Engineering a nanobody against a Tail E family protein

The target was a Tail E family protein from [Enterobacter] lignolyticus, or possibly one domain of it.

Target sequence: MTTYTDDVVTLDKPLKRGEQQIETITLLKPTAGTLRGVSLASVANAEVDALIKVLPRMTSPSLTEQEVAALELPDLVALAGKVVGFLSPMSAS

Starting nanobody, numbered sequentially along the chain: QVQLQESGGGLVQAGGSLRLTCALSERLSLNWQLGWFRQPPGKEREFVASLILLGDVTHYTDSVKGRFTISRDNAENTLYLQMNSLKTEDTAVYYCAARNWLDAILGGGTVYWGQGTQVTVSS

Predicted starting complex, target first:
């Protein structure tokens, strides 16, 4: 199906890994294990500390915490919106 | 209490376009998500599209992908649904909806509904 394109964020500022750049990040559907050690309320509030911990566990390529912490804010916000979308999709209403 | 009012429905020929507008009674914070639902004749209300204000993240039901676009104008407190390449099966009453996604996760969230606007696509 086409769900993986709906879960892709194109970064405004690509991340560098040596000579390569990461321009797009795919969000993976989280499970309870993805949120282990992180409060559900903190993720739901898009708290930065929570996002730094959770995004490495649900991104492809898998980001490091340092990479998440270094994102430009518009890019972090775009990723945060995808995470929130998994927590309470309006389509299930 | 947020109030929603749809407009822009009408009669259109298949292949045509229509733009629905949903006026919101107040500016909503980034903790909200907006959406469009539709109720075809004799069927239950079904999801069409949603927009999460945090990051302007959109989702669409498969049958409208590539044809419909959800968007908003923050300055005007307005949600839009641009409907292109309309088909007779798109005939329905269209509703806009709003929900605080944080409240929904915490076990309470109320969906606020508009009154609906009729879209009729003729062959």
């Amino acid at each position: 199906m086409t769900t993986y394109t709906d879960d892709v964020v194109t970064l405004d500022k690509p991340l560098k890994r040596g000579e390569q750049q990461i321009e797009t990040i795919t969000l993976l559907k989280p499970t309870a294990g993805t949120l282990r050690g992180v409060s559900l309320a903190s993720v739901a509030n898009a708290e930065v500390d929570a996002l730094i911990k959770v995004l490495p566990r649900m991104t492809s390529p898998s980001l490091t915490e340092q990479e998440v912490a270094a994102l430009e804010l518009p890019d972090l916000v775009a990723l945060a919106g995808k995470v929130v979308g998994f927590l309470s999709p309006m389509s299930a209403s | 209490q947020v109030q929603l009012q749809e407009s822009g429905g009408g009669l259109v020929q298949a292949g045509g376009s229509l733009r629905l507008t949903c006026a919101l009674s107040e500016r909503l914070s980034l903790n909200w998500q907006l959406g469009w639902f539709r109720q075809p004749p004799g069927k239950e209300r079904e999801f069409v599209a949603s927009l999460i204000l945090l990051g302007d993240v959109t989702h669409y039901t498969d049958s409208v992908k590539g044809r419909f676009t959800i968007s908003r104008d923050n300055a005007e407190n307005t949600l839009y649904l641009q409907m292109n390449s309309l088909k007779t099966e798109d005939t329905a009453v269209y509703y806009c909806a709003a929900r605080n996604w944080l409240d929904a996760i915490l076990g309470g969230g109320t969906v606020y509904w508009g009154q609906g606007t009729q879209v009729t696509v003729s062959s």

All structures and binding effects described here were predicted by computation, and none is an experimental finding.

The first variant carried Leu54→Lys in CDR2 of the nanobody, where the leucine rested against Val77, Ala80 and Gly81 of a target helix. The substitution was predicted to reduce affinity for the target. The variant could not be placed with confidence, so the starting design remained the incumbent, the best design so far. These target residues offer a charged amine no partner, which probably made lysine a poor replacement.

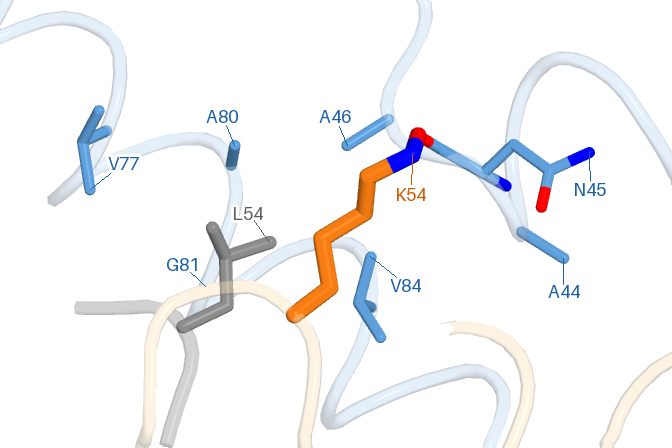
Leu54→Lys beside target Val77, Ala80 and Gly81, with the old side chain gray, the new one orange and target residues blue. In every panel, a dashed line is a polar contact in that particular model; only those that persist from model to model count as bonds in the text.

The next variant paired Ile52→Lys in CDR2 with Arg99→Asn in CDR3. Ile52 touched target Val84, while Arg99 lay against target Met90 and hydrogen-bonded to Ser88 and to the backbone of Ser88 and Pro89. In summary, the pair was a predicted setback, and no reliable complex emerged. A charge beside the target's valine or the shorter reach of asparagine could have been responsible.

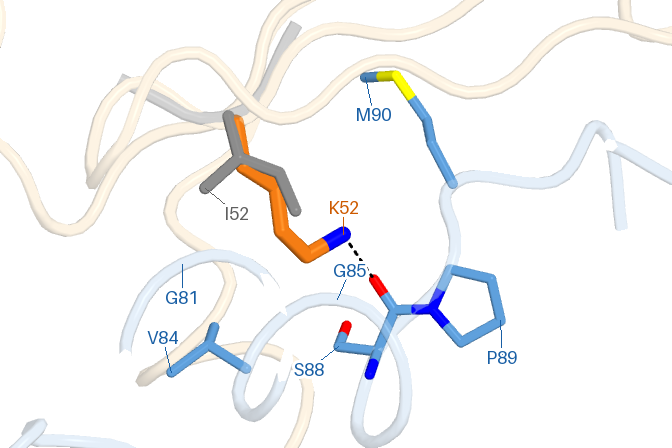
Ile52→Lys near target Gly81, Val84 and Gly85.

Gly55→Pro in CDR2 was then combined with Val111→Ala in CDR3. The glycine only grazed target Val77 and Ala78, and the valine made no consistent contact. Together the mutations seemed to diminish predicted affinity, leaving the binding mode uncertain. With so little direct contact at stake, a change in loop shape was a plausible cause.

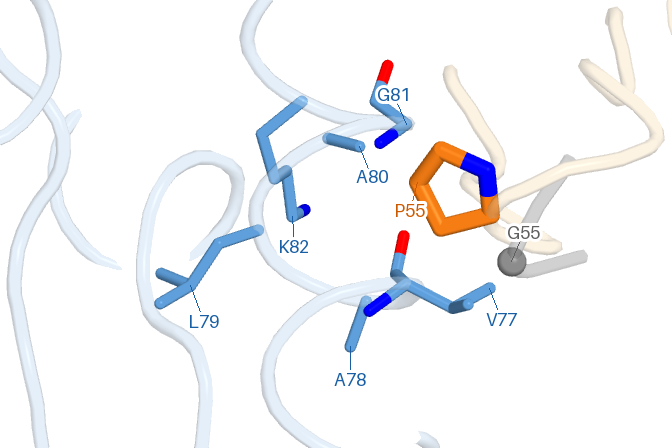
Gly55→Pro near target Val77 and Ala78, with the variant superimposed on the earlier design's pose.

Another variant joined Ile52→Leu to Ala104→Leu. Ile52 sat on target Val84, and Ala104, in CDR3, brushed target Ser88. The substitutions were predicted to reduce affinity, and gave no dependable pose. Leucine is as nonpolar as isoleucine but branches farther from the backbone, and it is much larger than alanine, so either site might have fitted poorly.

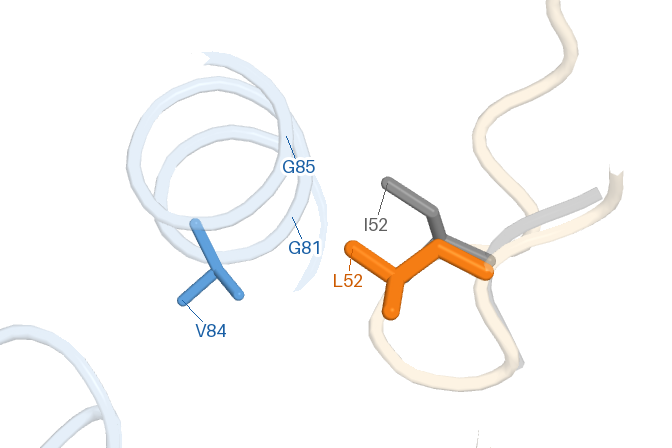
Ile52→Leu beside target Gly81, Val84 and Gly85.

Leu34→Phe in CDR1 came with Ile52→Phe. Leu34 had only marginal contact with target Met90, whereas Ile52 met target Val84 directly. The overall prediction was a setback, again without a well-defined complex. The aromatic rings may have crowded the interface or the nanobody itself. Each replacement of Ile52 had come with a second mutation, so none could be blamed individually.

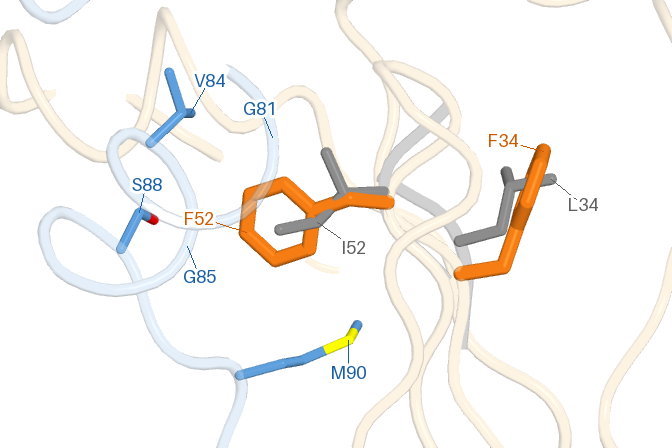
Ile52→Phe and Leu34→Phe with target Val84, Gly85 and Met90.

Gly55→Pro was next tried alone, replacing the glycine that skimmed target Val77 and Ala78. It seemed to diminish predicted affinity, and the variant found no convincing placement. The proline was thus sufficient for a loss, without Val111→Ala. Glycine permits backbone angles that proline forbids, and CDR2 may have needed them to present its neighboring side chains.

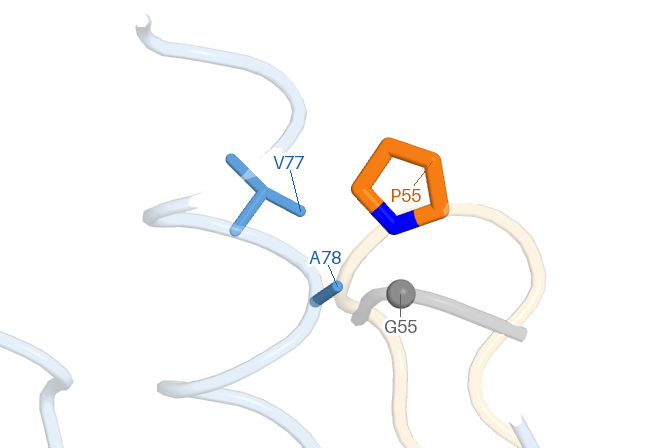
Gly55→Pro next to target Val77 and Ala78.

The following variant combined Gln33→Lys in CDR1 with Ile105→Val in CDR3. Gln33 leaned on target Met90, and Ile105 reached target Leu40, Ala44, Leu87 and Ser88. These substitutions were predicted to lower affinity, with no trustworthy structure to inspect. Valine may have underfilled a largely nonpolar patch, or lysine may have brought an unwelcome charge near the target's methionine.

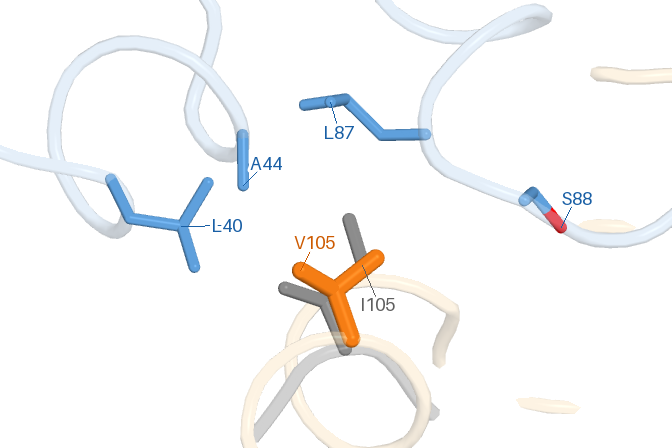
Ile105→Val among target Leu40, Ala44, Leu87 and Ser88.

Two CDR2 mutations, Leu54→Met and Val57→Asp, were made together. Leu54 covered target Val77, Ala80 and Gly81, and Val57 lay along target Gly81 and Lys82. The result amounted to a predicted setback, and the pose was unresolved. Although aspartate might in principle pair with the target's lysine, it is costly to shield from water. Methionine, for its part, lacks leucine's compact, branched shape.

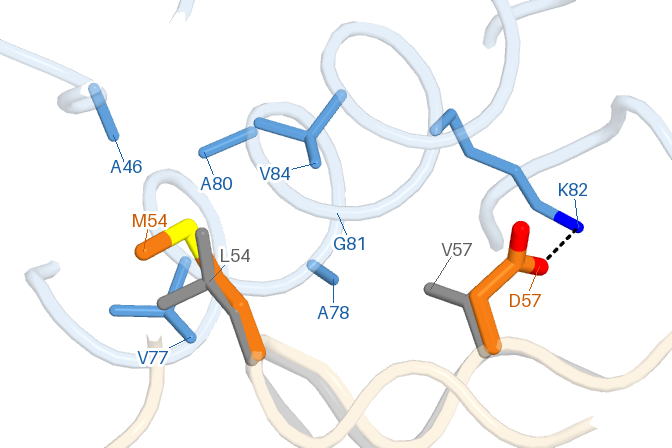
Leu54→Met and Val57→Asp along target Val77, Ala80, Gly81 and Lys82.

Gln33→Leu was then paired with Trp101→Phe in CDR3. The glutamine contacted target Met90, and the tryptophan spanned target Ala44, Asn45 and Val84. The pair seemed to weaken predicted binding and yielded no credible complex. Both mutations removed a side chain's ability to form hydrogen bonds, but their effects could not be separated.

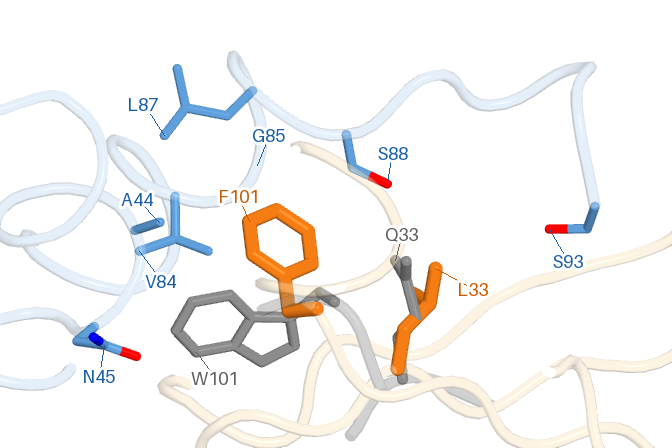
Trp101→Phe and Gln33→Leu with target Ala44, Asn45, Val84 and Ser88.

Ser50→Ile altered a CDR2 residue that touched target Met90. The substitution was predicted to reduce affinity for the target, and the variant's position could not be established. A nonpolar neighbor might be expected to suit methionine, but isoleucine branches close to the backbone and has no polar group. Either feature may have been unsuitable here.

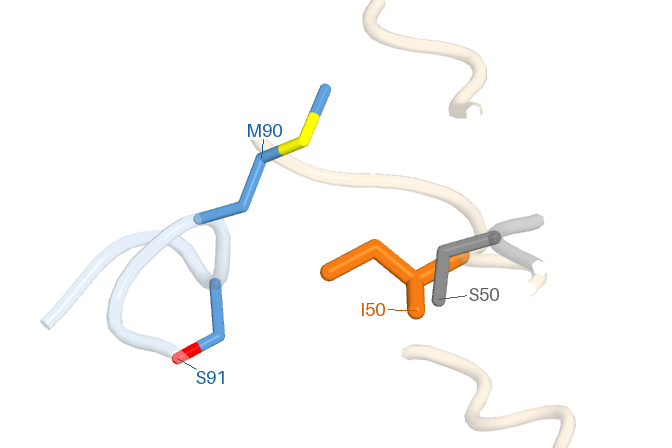
Ser50→Ile near target Met90 and Ser91.

The next variant carried Arg99→Ile and Trp101→Phe. Arg99 supplied hydrogen bonds to target Ser88 and Pro89 and touched Met90, while Trp101 lay over target Ala44, Asn45 and Val84. On balance this was a neutral change in the predictions, and the incumbent stayed. Ile99 made only nonpolar contact with target Pro89 and Met90, and Phe101 met target Val84, Ser88 and Pro89. Nanobody Leu102 moved from target Ala44 and Asn45 to Ala41, Ile105 left target Ser88, and Ile52 and Ala104 gained target Gly85 and Pro89, respectively. New packing apparently offset the lost hydrogen bonds, so neither the arginine nor the tryptophan was indispensable.

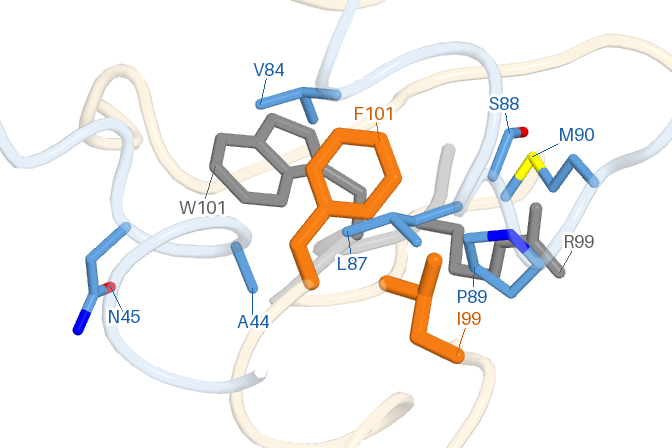
Trp101→Phe and Arg99→Ile with target Val84, Ser88, Pro89 and Met90.

Gly35→Pro in CDR1 accompanied Leu54→Thr. The glycine scarcely reached target Met90, and the leucine rested on target Val77, Ala80 and Gly81. The combination seemed to diminish predicted affinity, and no firm binding mode was found. Proline could have distorted the nanobody's backbone, or the smaller, more polar threonine could have covered the target helix poorly.

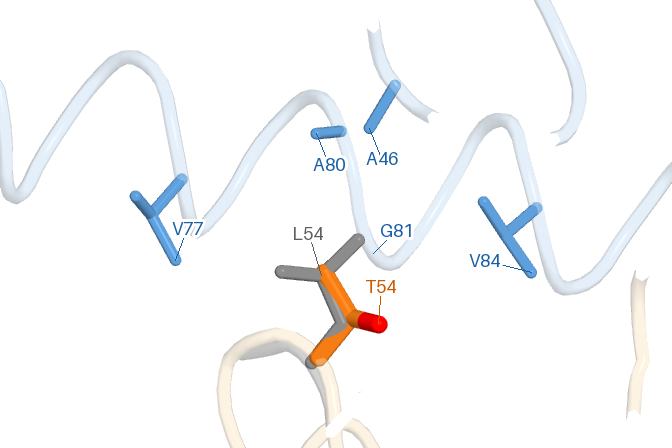
Leu54→Thr beside target Val77, Ala80 and Gly81.

Ser50→Glu was combined with Leu102→Val in CDR3. Ser50 adjoined target Met90, and Leu102 pressed against target Ala44 and Asn45. The substitutions were predicted to enhance affinity, and this variant became the incumbent. Glu50 kept the contact with target Met90 and added a hydrogen bond to its backbone. Val102 only brushed target Ala44 and Asn45, and nanobody Trp101 lost touch with Asn45. Unlike isoleucine, glutamate offered a polar tip on a flexible stem, which may explain the gain, although the valine could also have contributed.

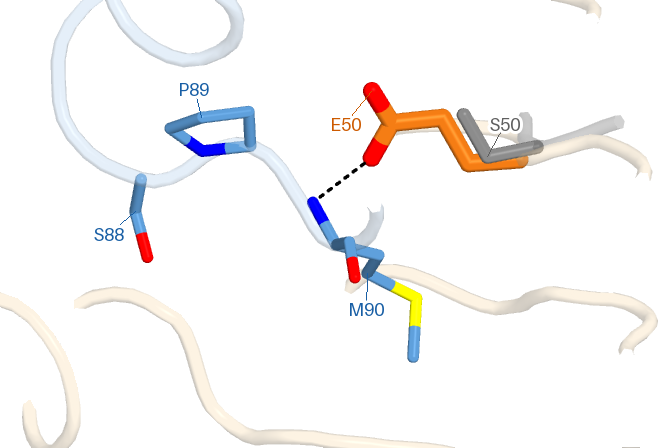
Ser50→Glu beside target Ser88, Pro89 and Met90.

On this new background, Gly108→Ser and Val111→Leu changed two CDR3 residues that had no persistent contact with the target. In summary, the pair was a predicted improvement, and both were carried forward. Ser108 still made no regular contact, and Leu111 just reached target Met90 and Ser93. Such slight contacts did not explain the result, though the mutations may have steadied the loop.

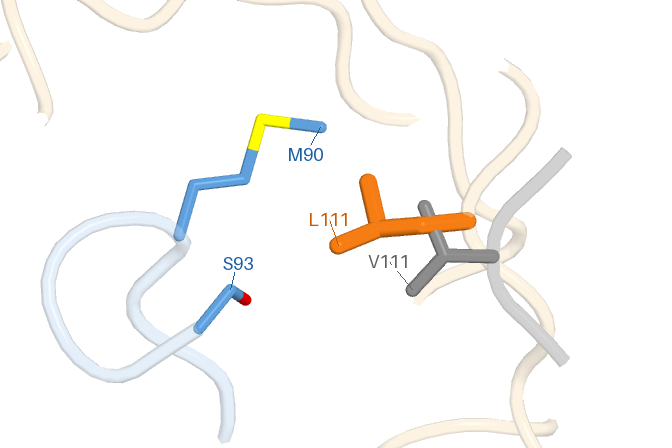
Val111→Leu near target Met90 and Ser93.

Trp101→Ile came next, at a position that now touched target Ala44 and Val84. It seemed to enhance predicted affinity greatly, and the variant took over as the incumbent. Ile101 itself retained only Val84, but nanobody Ile105 gained contact with that valine and Leu106 with target Leu40. Meanwhile Ile52 left target Val84, Gln33 lost a hydrogen bond to target Ser88, and Arg99 lost its bond to the backbone of target Pro89. Removing the bulky ring probably let the aliphatic residues of CDR3 settle more closely against the target helices, outweighing those losses.

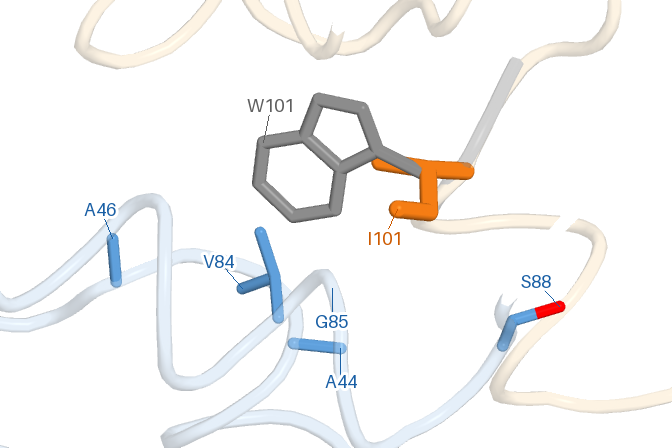
Trp101→Ile near target Ala44, Val84 and Ser88.

Leu54→Phe and Arg99→Lys were then introduced together. Leu54 still lay on target Val77, Ala80 and Gly81, and Arg99 hydrogen-bonded to target Ser88, including its backbone, and to Ser93. The substitutions were predicted to reduce affinity sharply and were discarded. Phe54 exchanged target Gly81 for Ala46, while Lys99 kept the bonds to target Ser88 and touched Met90 but missed Ser93. Nanobody Ile105 also lost target Val84, and Leu106 lost target Leu40 and Ala41. Either mutation might have shifted the nanobody enough to loosen this CDR3 packing.

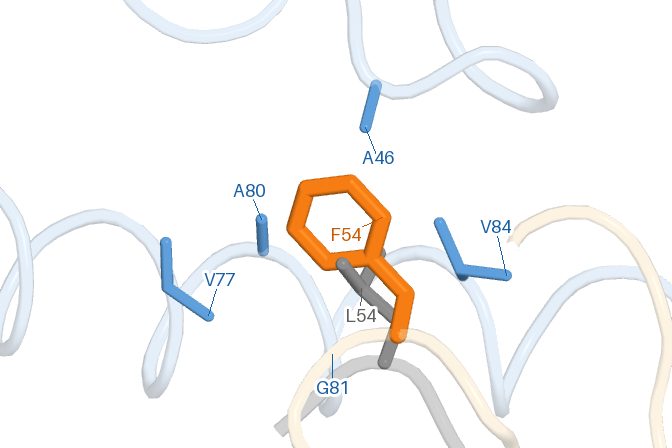
Leu54→Phe among target Ala46, Val77, Ala80 and Gly81.

Ile105→Leu exchanged one isomer for another at the residue contacting target Leu40, Ala44, Val84 and Leu87. The outcome was a large predicted setback, and the incumbent was retained. Leu105 held only target Ala44 and Leu87, and the neighboring Leu106 came away from target Leu40 and Ala41. Since size and hydrophobicity were essentially unchanged, the site appeared to depend on isoleucine's particular shape.

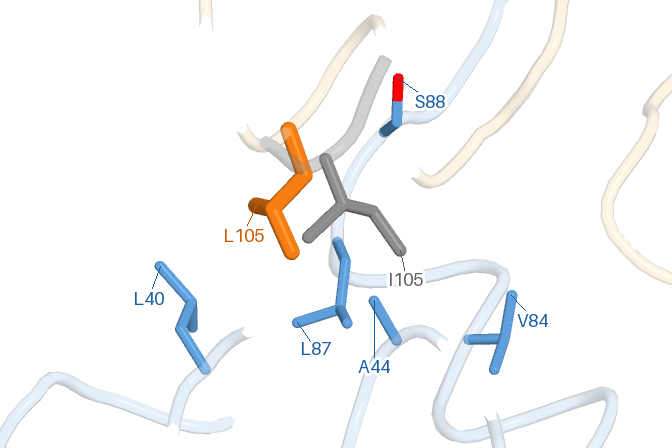
Ile105→Leu among target Leu40, Ala44, Val84 and Leu87.

Ala98→Asn altered a CDR3 residue that made only glancing contact with target Met90. It seemed to leave predicted affinity intact and was not adopted. Asn98 had no lasting contact with the target, although nanobody Arg99 regained its hydrogen bond to the backbone of target Pro89. That bond evidently counted for little, consistent with its earlier loss in an improved variant.

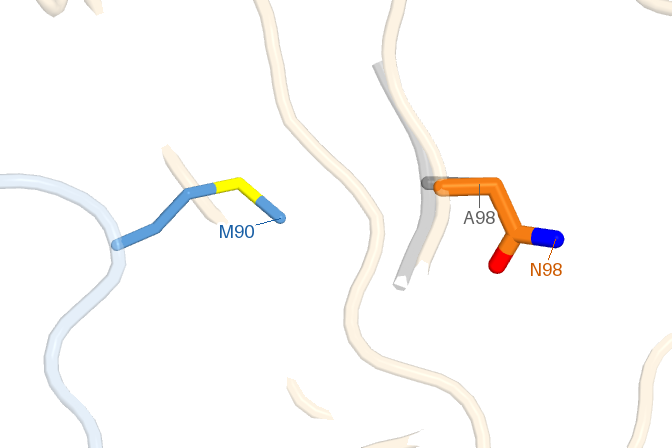
Ala98→Asn near target Met90.

The best design overall therefore carried Ser50→Glu, Trp101→Ile, Leu102→Val, Gly108→Ser and Val111→Leu. It was predicted to bind far better than the starting nanobody, through a confidently modelled interface.

Final sequence: QVQLQESGGGLVQAGGSLRLTCALSERLSLNWQLGWFRQPPGKEREFVAELILLGDVTHYTDSVKGRFTISRDNAENTLYLQMNSLKTEDTAVYYCAARNIVDAILGSGTLYWGQGTQVTVSS

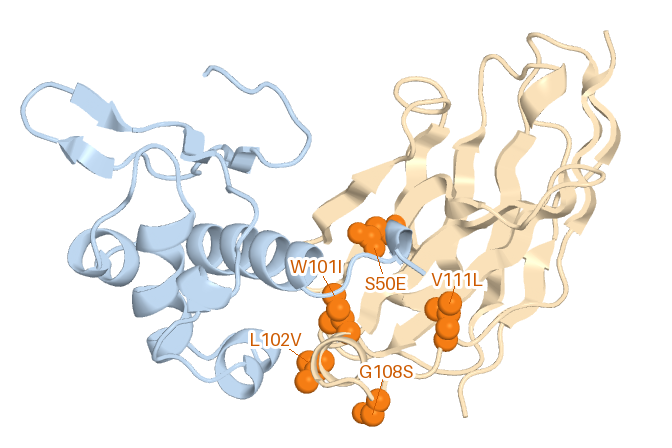
The final complex, with the target pale blue, the nanobody pale orange and the side chains that differ from the start shown as orange spheres.

For this target, the predictions favored aliphatic side chains of well-matched shape over the helical surface formed by its Leu40, Ala41, Ala44, Val84 and Leu87. Nanobody Ile101, Val102, Ile105 and Leu106 served this role. The clearest single-mutation evidence favored isoleucine over tryptophan at 101 and over leucine at 105. In CDR2, Ile52, Leu54 and Val57 provided nonpolar cover along the target helix from Val77 to Gly85, with a flexible glycine at 55.

Around target Ser88 to Ser93, the favored design mixed packing with hydrogen bonds. Nanobody Gln33, Phe37, Phe47 and Glu50 surrounded target Met90, with Glu50 bonding to its backbone. Gln33 and Arg99 bonded to target Ser88, and Arg99 also to Ser93, although a nonpolar residue at 99 was tolerated alongside Phe101. Framework Lys65 formed a salt bridge with target Asp6 that no variant tested.

The predictions argued against lysine at nanobody position 54, proline at 55, isoleucine at 50 and leucine at 105. Other replacements at 33, 52, 54 and 57 fared poorly only in pairs, so the case against them was weaker. Above all, the predictions favored keeping CDR3 closely fitted to the target helices, where even a conservative exchange could be costly.